Side-chain changes in a minibinder against molybdopterin synthase

An exposed strand edge asks a binder to pair with its backbone while also accommodating the side chains around it, which here mix aromatic rings with charges of both signs. The target is the catalytic subunit of a bacterial molybdopterin synthase, and the binder is an 85-residue minibinder. All structures and binding outcomes here are computed predictions, not measurements.

Target sequence: MSSPRNFESRVTLTTEKLDVGEIYDWCVHPSCGAIVVFSGTARDHAEGREDVTLLEYEAYEEHVEPRLEAIASEMRQRWPDIVRVALAHRTGPLTLGESSVVVAVSSPHRPEAFEAGRFGIDTLKATVPIWKREVWKDGEDWALASQDITDVKAAQIREKGEQ

Starting binder sequence: MKKKLSEFTLDGVEHSLEELADILQHMMEKHFPKLAELPFTLKRKENEIEVFIPGANEYEVTMVYAPDEDGEDEQLVIEIYRLIQ

Structure prediction before any mutation:
Amino acid sequence: MSSPRNFESRVTLTTEKLDVGEIYDWCVHPSCGAIVVFSGTARDHAEGREDVTLLEYEAYEEHVEPRLEAIASEMRQRWPDIVRVALAHRTGPLTLGESSVVVAVSSPHRPEAFEAGRFGIDTLKATVPIWKREVWKDGEDWALASQDITDVKAAQIREKGEQ
Amino acid sequence: MKKKLSEFTLDGVEHSLEELADILQHMMEKHFPKLAELPFTLKRKENEIEVFIPGANEYEVTMVYAPDEDGEDEQLVIEIYRLIQ
């Protein structure tokens, strides 16, 4: 196996819409005859969730990008001929048809791109602390009531804290 | 008897109990800060992780493994309920 050459990775955790076309373009390289792109795309499977008032992705943010970098590094080690790796995840509100996660790999030939791409998405899903959050109407009402109570208590504390 | 407040769905099954405890603590700090002040313990069971939070008499937290919508992968479903009465 040849040593890694021209390898570059890009890991992203963002609140912005993932631009799959831009990610594909970033993976293009003169030495690469193959690009594999996986998109985890939002779809309509909301049976039994009529009372859900909010749907979004969240993450333990400080731990995400280091783990994505570790995945990219492992991909480089296992497939030394891959050239570019993009691992991107979105947080925030989810709109149907948009990508929540994109994994893209370019390599001289297709076997490595497929193999590394599969490893990338499987490992990301298994190890990176990202989750989908759904809030029910009762949870929305609870949050509003708790905020009101906290505001009153905070005002009382300020008055007593002068003593 | 109980009302569902929120559901968190975590893909994959490669998280240790220590990692899951850190994740649950982070979730609670963000959305349920008073619940997050209480210590909790996790215990791995057959198809769930038992969550015990002494002093959380108003809440129930469950962590149960379930297949995803396609049946291809497992996911961990974390639910938080308000206990009424």
């Amino acid at each position: 196996m040849s040593s890694p050459r021209n390898f570059e990775s890009r890991v992203t955790l963002t609140t912005e819409k993932l631009d799959v076309g831009e990610i594909y373009d970033w993976c293009v390289h003169p030495s690469c005859g193959a690009i594999v792109v996986f998109s985890g795309t939002a779809r309509d499977h909301a049976e039994g969730r009529e009372d859900v008032t909010l749907l979004e992705y969240e993450a333990y943010e400080e731990h995400v990008e280091p783990r994505l970098e570790a995945i990219a590094s492992e991909m480089r080690q296992r497939w030394p001929d891959i050239v570019r790796v993009a691992l991107a995840h979105r947080t925030g509100p989810l709109t149907l048809g948009e990508s929540s996660v994109v994994v893209a790999v370019s390599s001289p030939h297709r076997p490595e791109a497929f193999e590394a791409g599969r490893f990338g998405i499987d490992t990301l899903k298994a190890t990176v602390p990202i989750w989908k959050r759904e809030v029910w109407k009762d949870g929305e009402d609870w949050a509003l009531a708790s905020q009101d109570i906290t505001d009153v208590k905070a005002a009382q504390i300020r008055e007593k804290g002068e003593q | 008897m109980k009302k569902k407040l929120s559901e968190f769905t975590l893909d994959g099954v490669e998280h240790s109990l220590e990692e899951l405890a850190d994740i649950l603590q982070h979730m609670m700090e963000k959305h349920f800060p008073k619940l997050a002040e209480l210590p909790f313990t996790l215990k791995r069971k057959e198809n769930e992780i038992e969550v015990f939070i002494p002093g959380a008499n108003e809440y129930e937290v469950t962590m149960v493994y379930a297949p995803d919508e396609d049946g291809e992968d497992e996911q961990l479903v974390i639910e938080i309920y308000r206990l009424i009465q």

In the starting model, the binder's first strand pairs with target Lys132, Glu134 and Trp136, and its first helix lies across target Tyr60, Pro129 and Trp131. Every change is to the binder, and each variant is made from and compared with the best design so far.

E19D shortens helix residue Glu19, which forms a salt bridge with target Arg67. The predicted call is no difference. Asp19 keeps the bridge, so either length seems to reach. The change is not kept.

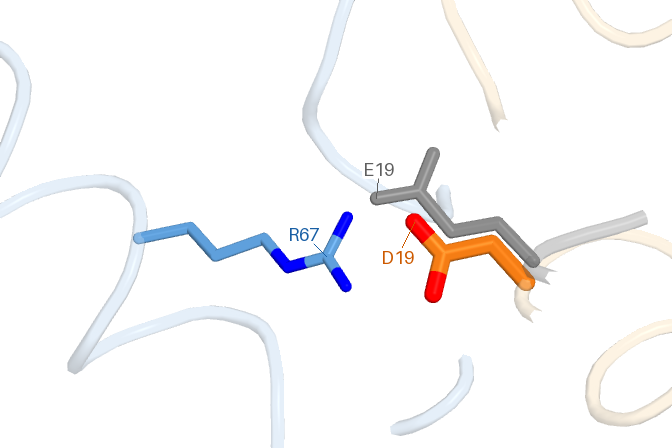
E19D beside target Arg67, with the old side chain gray, the new one orange and target residues blue. In every panel, a dashed line is a polar contact in that particular model; some don't hold up in repeat predictions, and the text doesn't count them.

E19M removes the charge from the same partner of target Arg67. This variant's predicted binding parallels that of the starting design, which stays in place. Met19 gives up the bridge and lies against target Tyr60, His63 and Pro129, while binder Asp22 meets Tyr60. The new packing may offset the loss, or the bridge may contribute little.

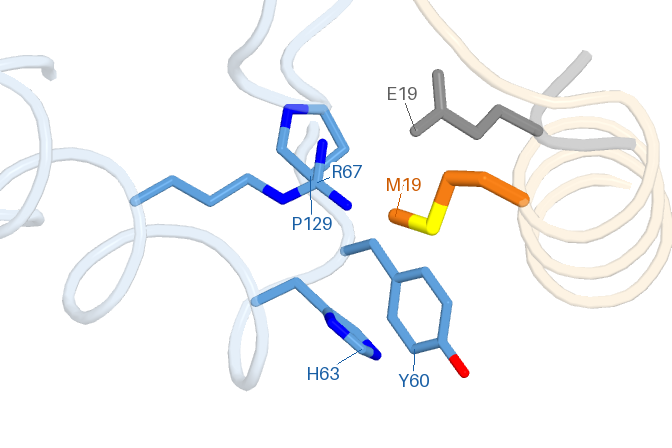
E19M with target Tyr60, His63, Arg67 and Pro129.

F8I and D11E alter strand residue Phe8, which rests on target Trp131 and Arg133, and loop residue Asp11, which touches target Lys125. The sequence containing both is predicted to bind about as tightly as before. Ile8 keeps the same neighbors and Glu11 adds a salt bridge to Lys125, but binder Met27 leaves Trp131. Small effects may cancel, and neither change is kept.

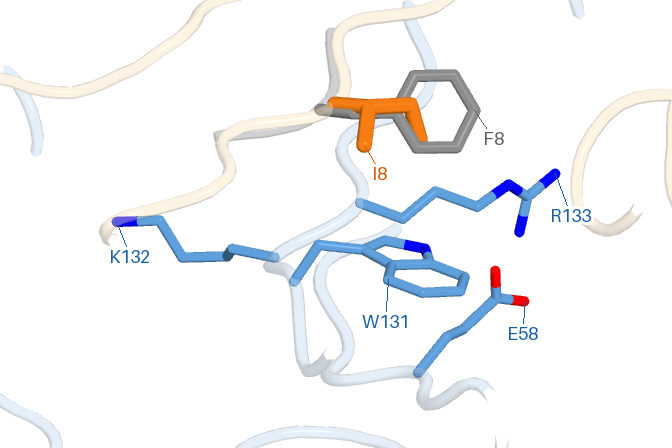
F8I with target Glu58, Trp131, Lys132 and Arg133.

K4G removes the side chain of strand residue Lys4, which lies against target Trp136 and near the like charge of target Arg49. It appears highly detrimental to predicted binding and is dropped. Gly4 only grazes target Trp136, Asp138 and Gly139, and binder Leu5 loses Asp138. Lysine's hydrocarbon stem probably covers the tryptophan usefully, and glycine's flexibility may also weaken the strand.

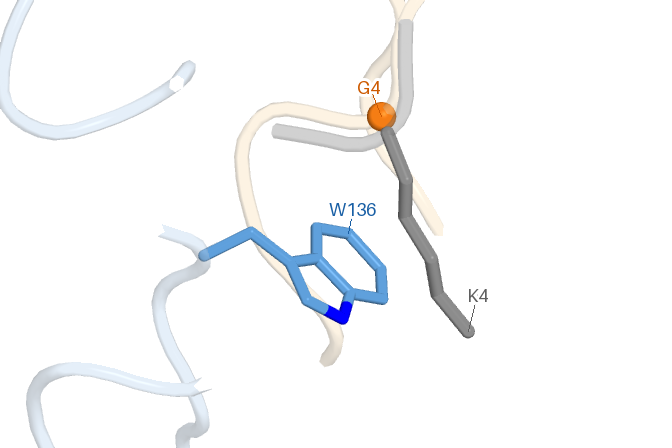
K4G beside target Trp136.

H15F replaces loop residue His15, which touches target Thr127. With it, the binder's predicted hold tightens. Phe15 extends over target Thr127, Val128 and Pro129, a largely nonpolar patch that likely suits phenyl better than polar imidazole. Binder Lys4 also no longer sits close to target Arg49. This becomes the best design so far.

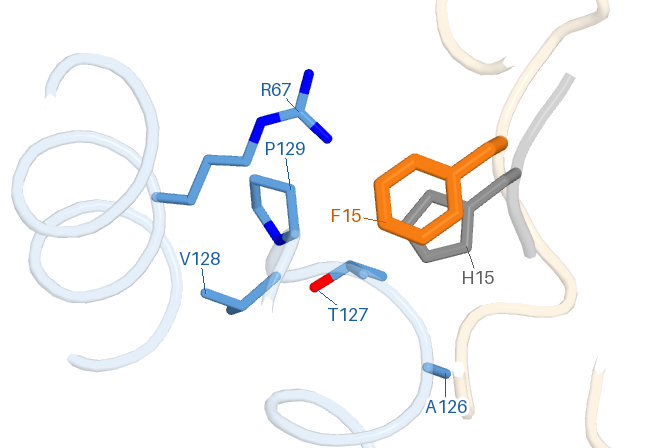
H15F with target Arg67, Ala126, Thr127, Val128 and Pro129.

E72Q neutralizes Glu72, a loop residue without lasting contact with the target. The computed call is no difference. Gln72 finds no partner either, which probably explains the result, and it is not kept.

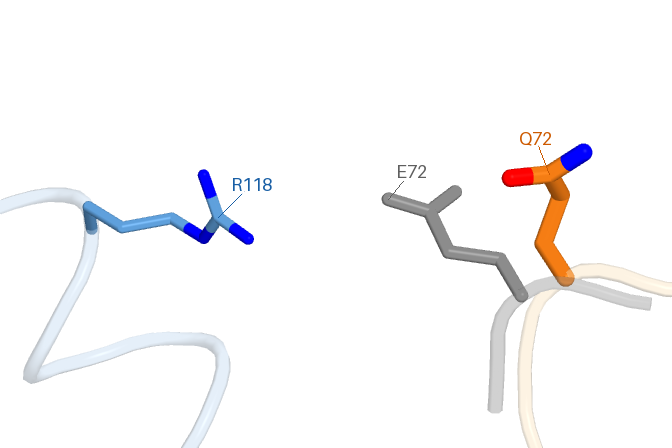
E72Q with target Arg118.

H26E replaces helix residue His26, which lies against target Tyr60 and Trp131 and hydrogen-bonds to the backbone of target Ala59. In predicted binding, the variant underperforms the best design so far and is dropped. Glu26 still touches the rings but loses the hydrogen bond, and new contacts elsewhere, including binder Lys30 bonding to Ala59, do not compensate. A carboxylate probably suits this aromatic surface poorly, especially with target Glu58 and Glu61 nearby.

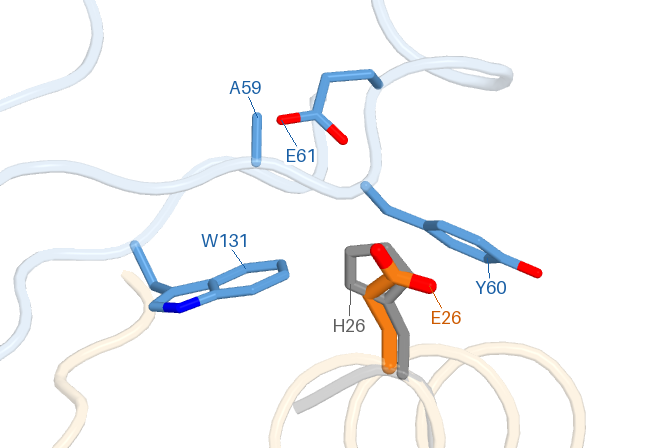
H26E with target Ala59, Tyr60, Glu61 and Trp131.

L5H alters Leu5, which pairs through its backbone with target Trp136 and touches target Asp138, Gly139 and Trp142. The resulting sequence is expected to bind with much the same tightness. His5 keeps the pairing and meets target Gly139 and Glu140. Binder Tyr59 loses its packing and hydrogen bond with Trp142, while binder Lys3 gains a salt bridge to Asp138. The backbone may matter more than the side chain here, and Leu5 stays.

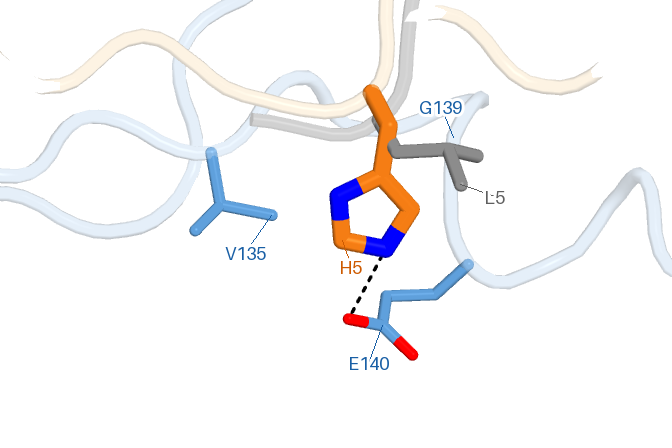
L5H with target Val135, Gly139 and Glu140, the old binder overlaid on the new pose.

L5M and L10A change that same Leu5 together with Leu10, which rests on target Trp131 farther along the strand. The pair appears strongly detrimental to modeled binding and is dropped. Met5 keeps the backbone pairing and touches target Gly139 and Trp142, although binder Tyr59 loses its hydrogen bond to Trp142. Ala10 still reaches Trp131, but with much less nonpolar surface. Since position 5 tolerates histidine, L10A is the likelier cause, though it is not tested alone.

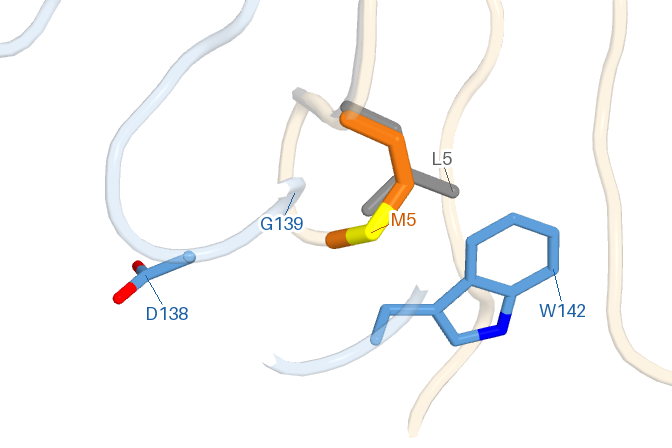
L5M with target Asp138, Gly139 and Trp142.

L10S and F15L shrink Leu10, on target Trp131, and Phe15, on target Thr127 through Pro129. With both, the predicted hold loosens greatly. Ser10 trades its packing for a hydrogen bond to the backbone of target Ile130, and Leu15 retains only Thr127. Lost nonpolar coverage is the likely cost, but it cannot be divided between the changes. Neither is kept.

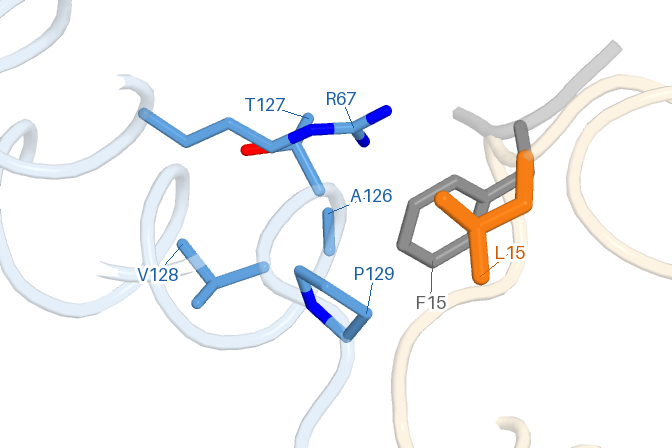
F15L with target Arg67, Ala126, Thr127, Val128 and Pro129.

F8Y and T9R alter Phe8, against target Trp131 and Arg133, and Thr9, whose backbone pairs with target Lys132. The predicted call is worse, and both are dropped. Those contacts persist, but Arg9 sits near target Arg49. Binder Glu69 switches its salt bridge from target Arg43 to Arg49, and binder Tyr59 loses its hydrogen bond to target Trp142. Charge repulsion or a poorly accommodated tyrosine hydroxyl could be responsible.

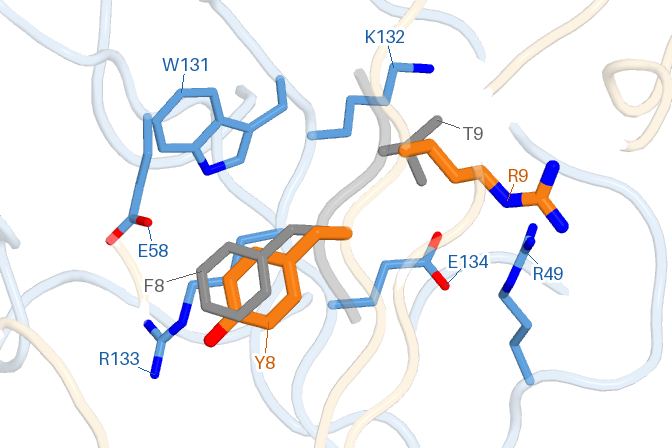
F8Y and T9R with target Arg49, Glu58 and Trp131 through Glu134.

E7R and H26Y change the strand and helix together. Glu7 forms a salt bridge with target Arg49 and pairs with the backbone of target Glu134, close to its like charge, while His26 contacts target Ala59, Tyr60 and Trp131. This variant's predicted binding outperforms the best design so far, and both changes are carried forward. Arg7 keeps the pairing, forms a salt bridge with Glu134 and lies against target Trp136, though it is near positive Arg49. Tyr26 preserves histidine's contacts with a larger ring. Binder Asp22 gains Tyr60, and binder Ile23 loses target Pro129. Either the arginine's new contacts or fuller aromatic packing could explain the gain.

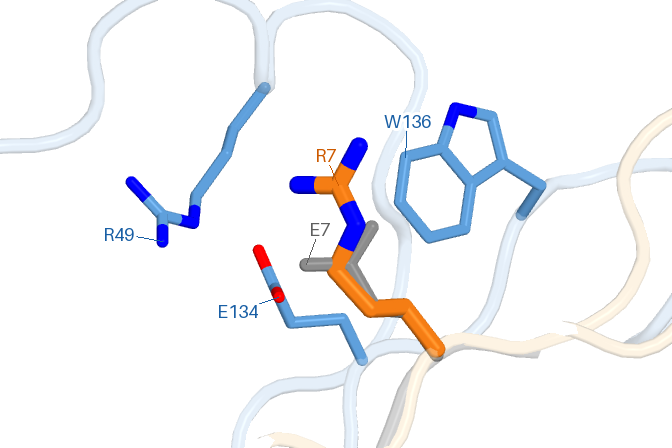
E7R with target Arg49, Glu134 and Trp136.

E14G and R82K alter loop residue Glu14, which brushes target Ala126 and Thr127, and Arg82 on the fifth strand, which brushes target Trp142. They appear inconsequential for predicted binding and are not kept. Gly14 only skims Ala126, Lys82 has no stable partner, and binder Ile23 regains target Pro129. The original contacts were probably too marginal to matter.

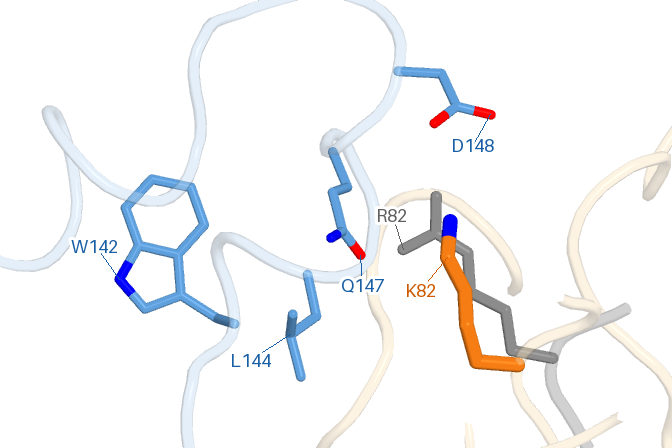
R82K with target Trp142, Leu144, Gln147 and Asp148.

D22E lengthens helix residue Asp22, which touches target Tyr60. With it, the computed hold is essentially unchanged. Glu22 meets the same ring and binder Ile23 regains target Pro129, but the extra methylene seems to add little. Asp22 stays.

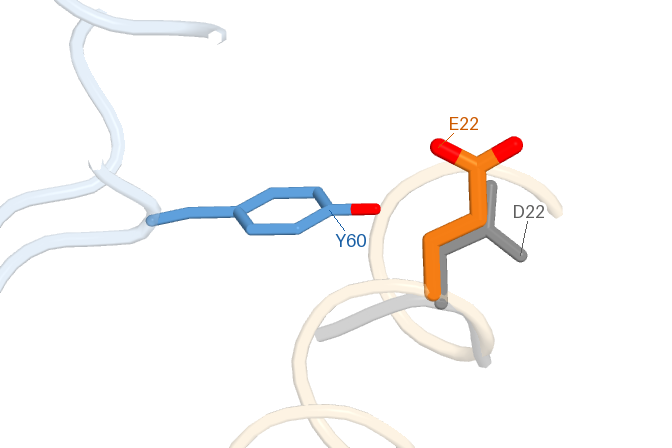
D22E beside target Tyr60.

A56N and E60L change a loop residue and a fourth-strand residue, neither in regular contact with the target. The sequence containing them is predicted to bind about as tightly as before. Asn56 and Leu60 also remain outside the interface, the likely reason, and neither is kept.

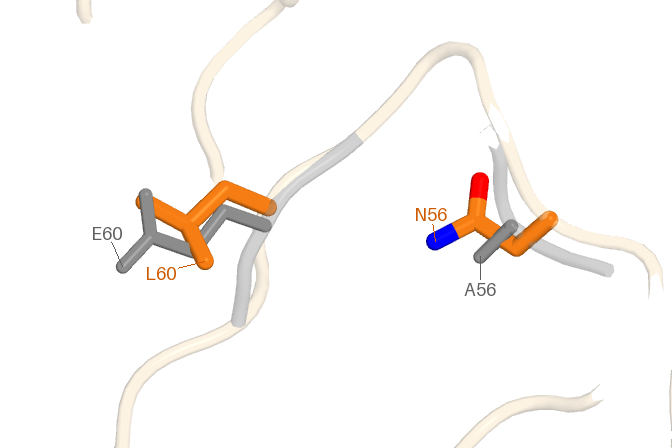
A56N and E60L, with no target residue close enough to draw.

I84L swaps fifth-strand residue Ile84, which has no persistent target partner, for its isomer. It appears to make no real difference to modeled binding. Leu84 likewise does not engage the target and is not kept.

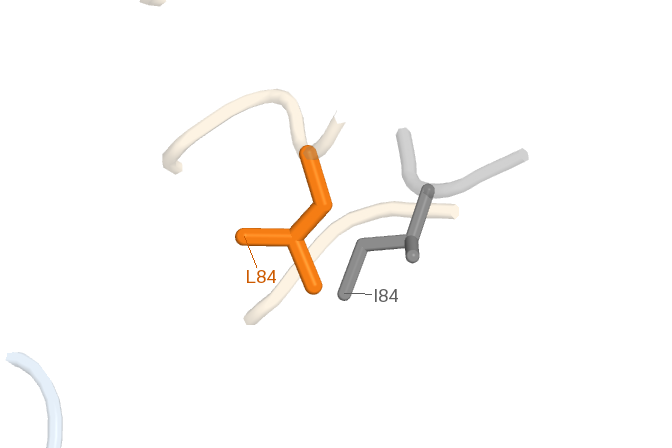
I84L, with no target residue close enough to draw.

The best design overall carries E7R, H15F and H26Y. It is predicted to bind far better than the starting design, and its interface is modeled with confidence.

Final binder sequence: MKKKLSRFTLDGVEFSLEELADILQYMMEKHFPKLAELPFTLKRKENEIEVFIPGANEYEVTMVYAPDEDGEDEQLVIEIYRLIQ

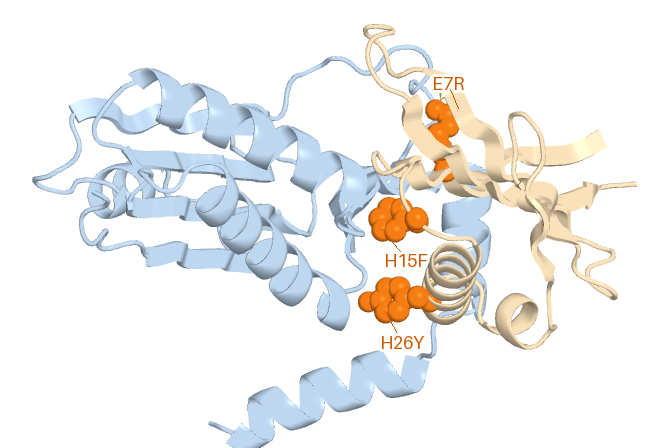
The final complex, with the target pale blue, the binder pale orange and side chains that differ from the start as orange spheres.

The predictions favor a binder whose positions 5, 7 and 9 pair with the backbone of target Trp136, Glu134 and Lys132, with substantial side chains covering the surface alongside. That means a long side chain such as lysine at binder position 4 against target Trp136, and phenylalanine at 15 over target Thr127 through Pro129. Bulky nonpolar residues at 8 and 10 seem to suit target Trp131, although that evidence comes from paired changes. Arginine at 7, reaching target Glu134 and Trp136, is favored together with tyrosine at 26, a hydrogen-bonding ring against target Ala59, Tyr60 and Trp131. Binder Lys30 and His31 add polar contacts with target Glu58, but their importance is untested.

The predictions disfavor glycine at binder position 4, glutamate at 26, the combination of Tyr8 and Arg9, and probably small residues at 10. Positions 5, 19 and 22 tolerate the single changes tried, and the changes at the fringe of the interface or beyond it bring no predicted gain.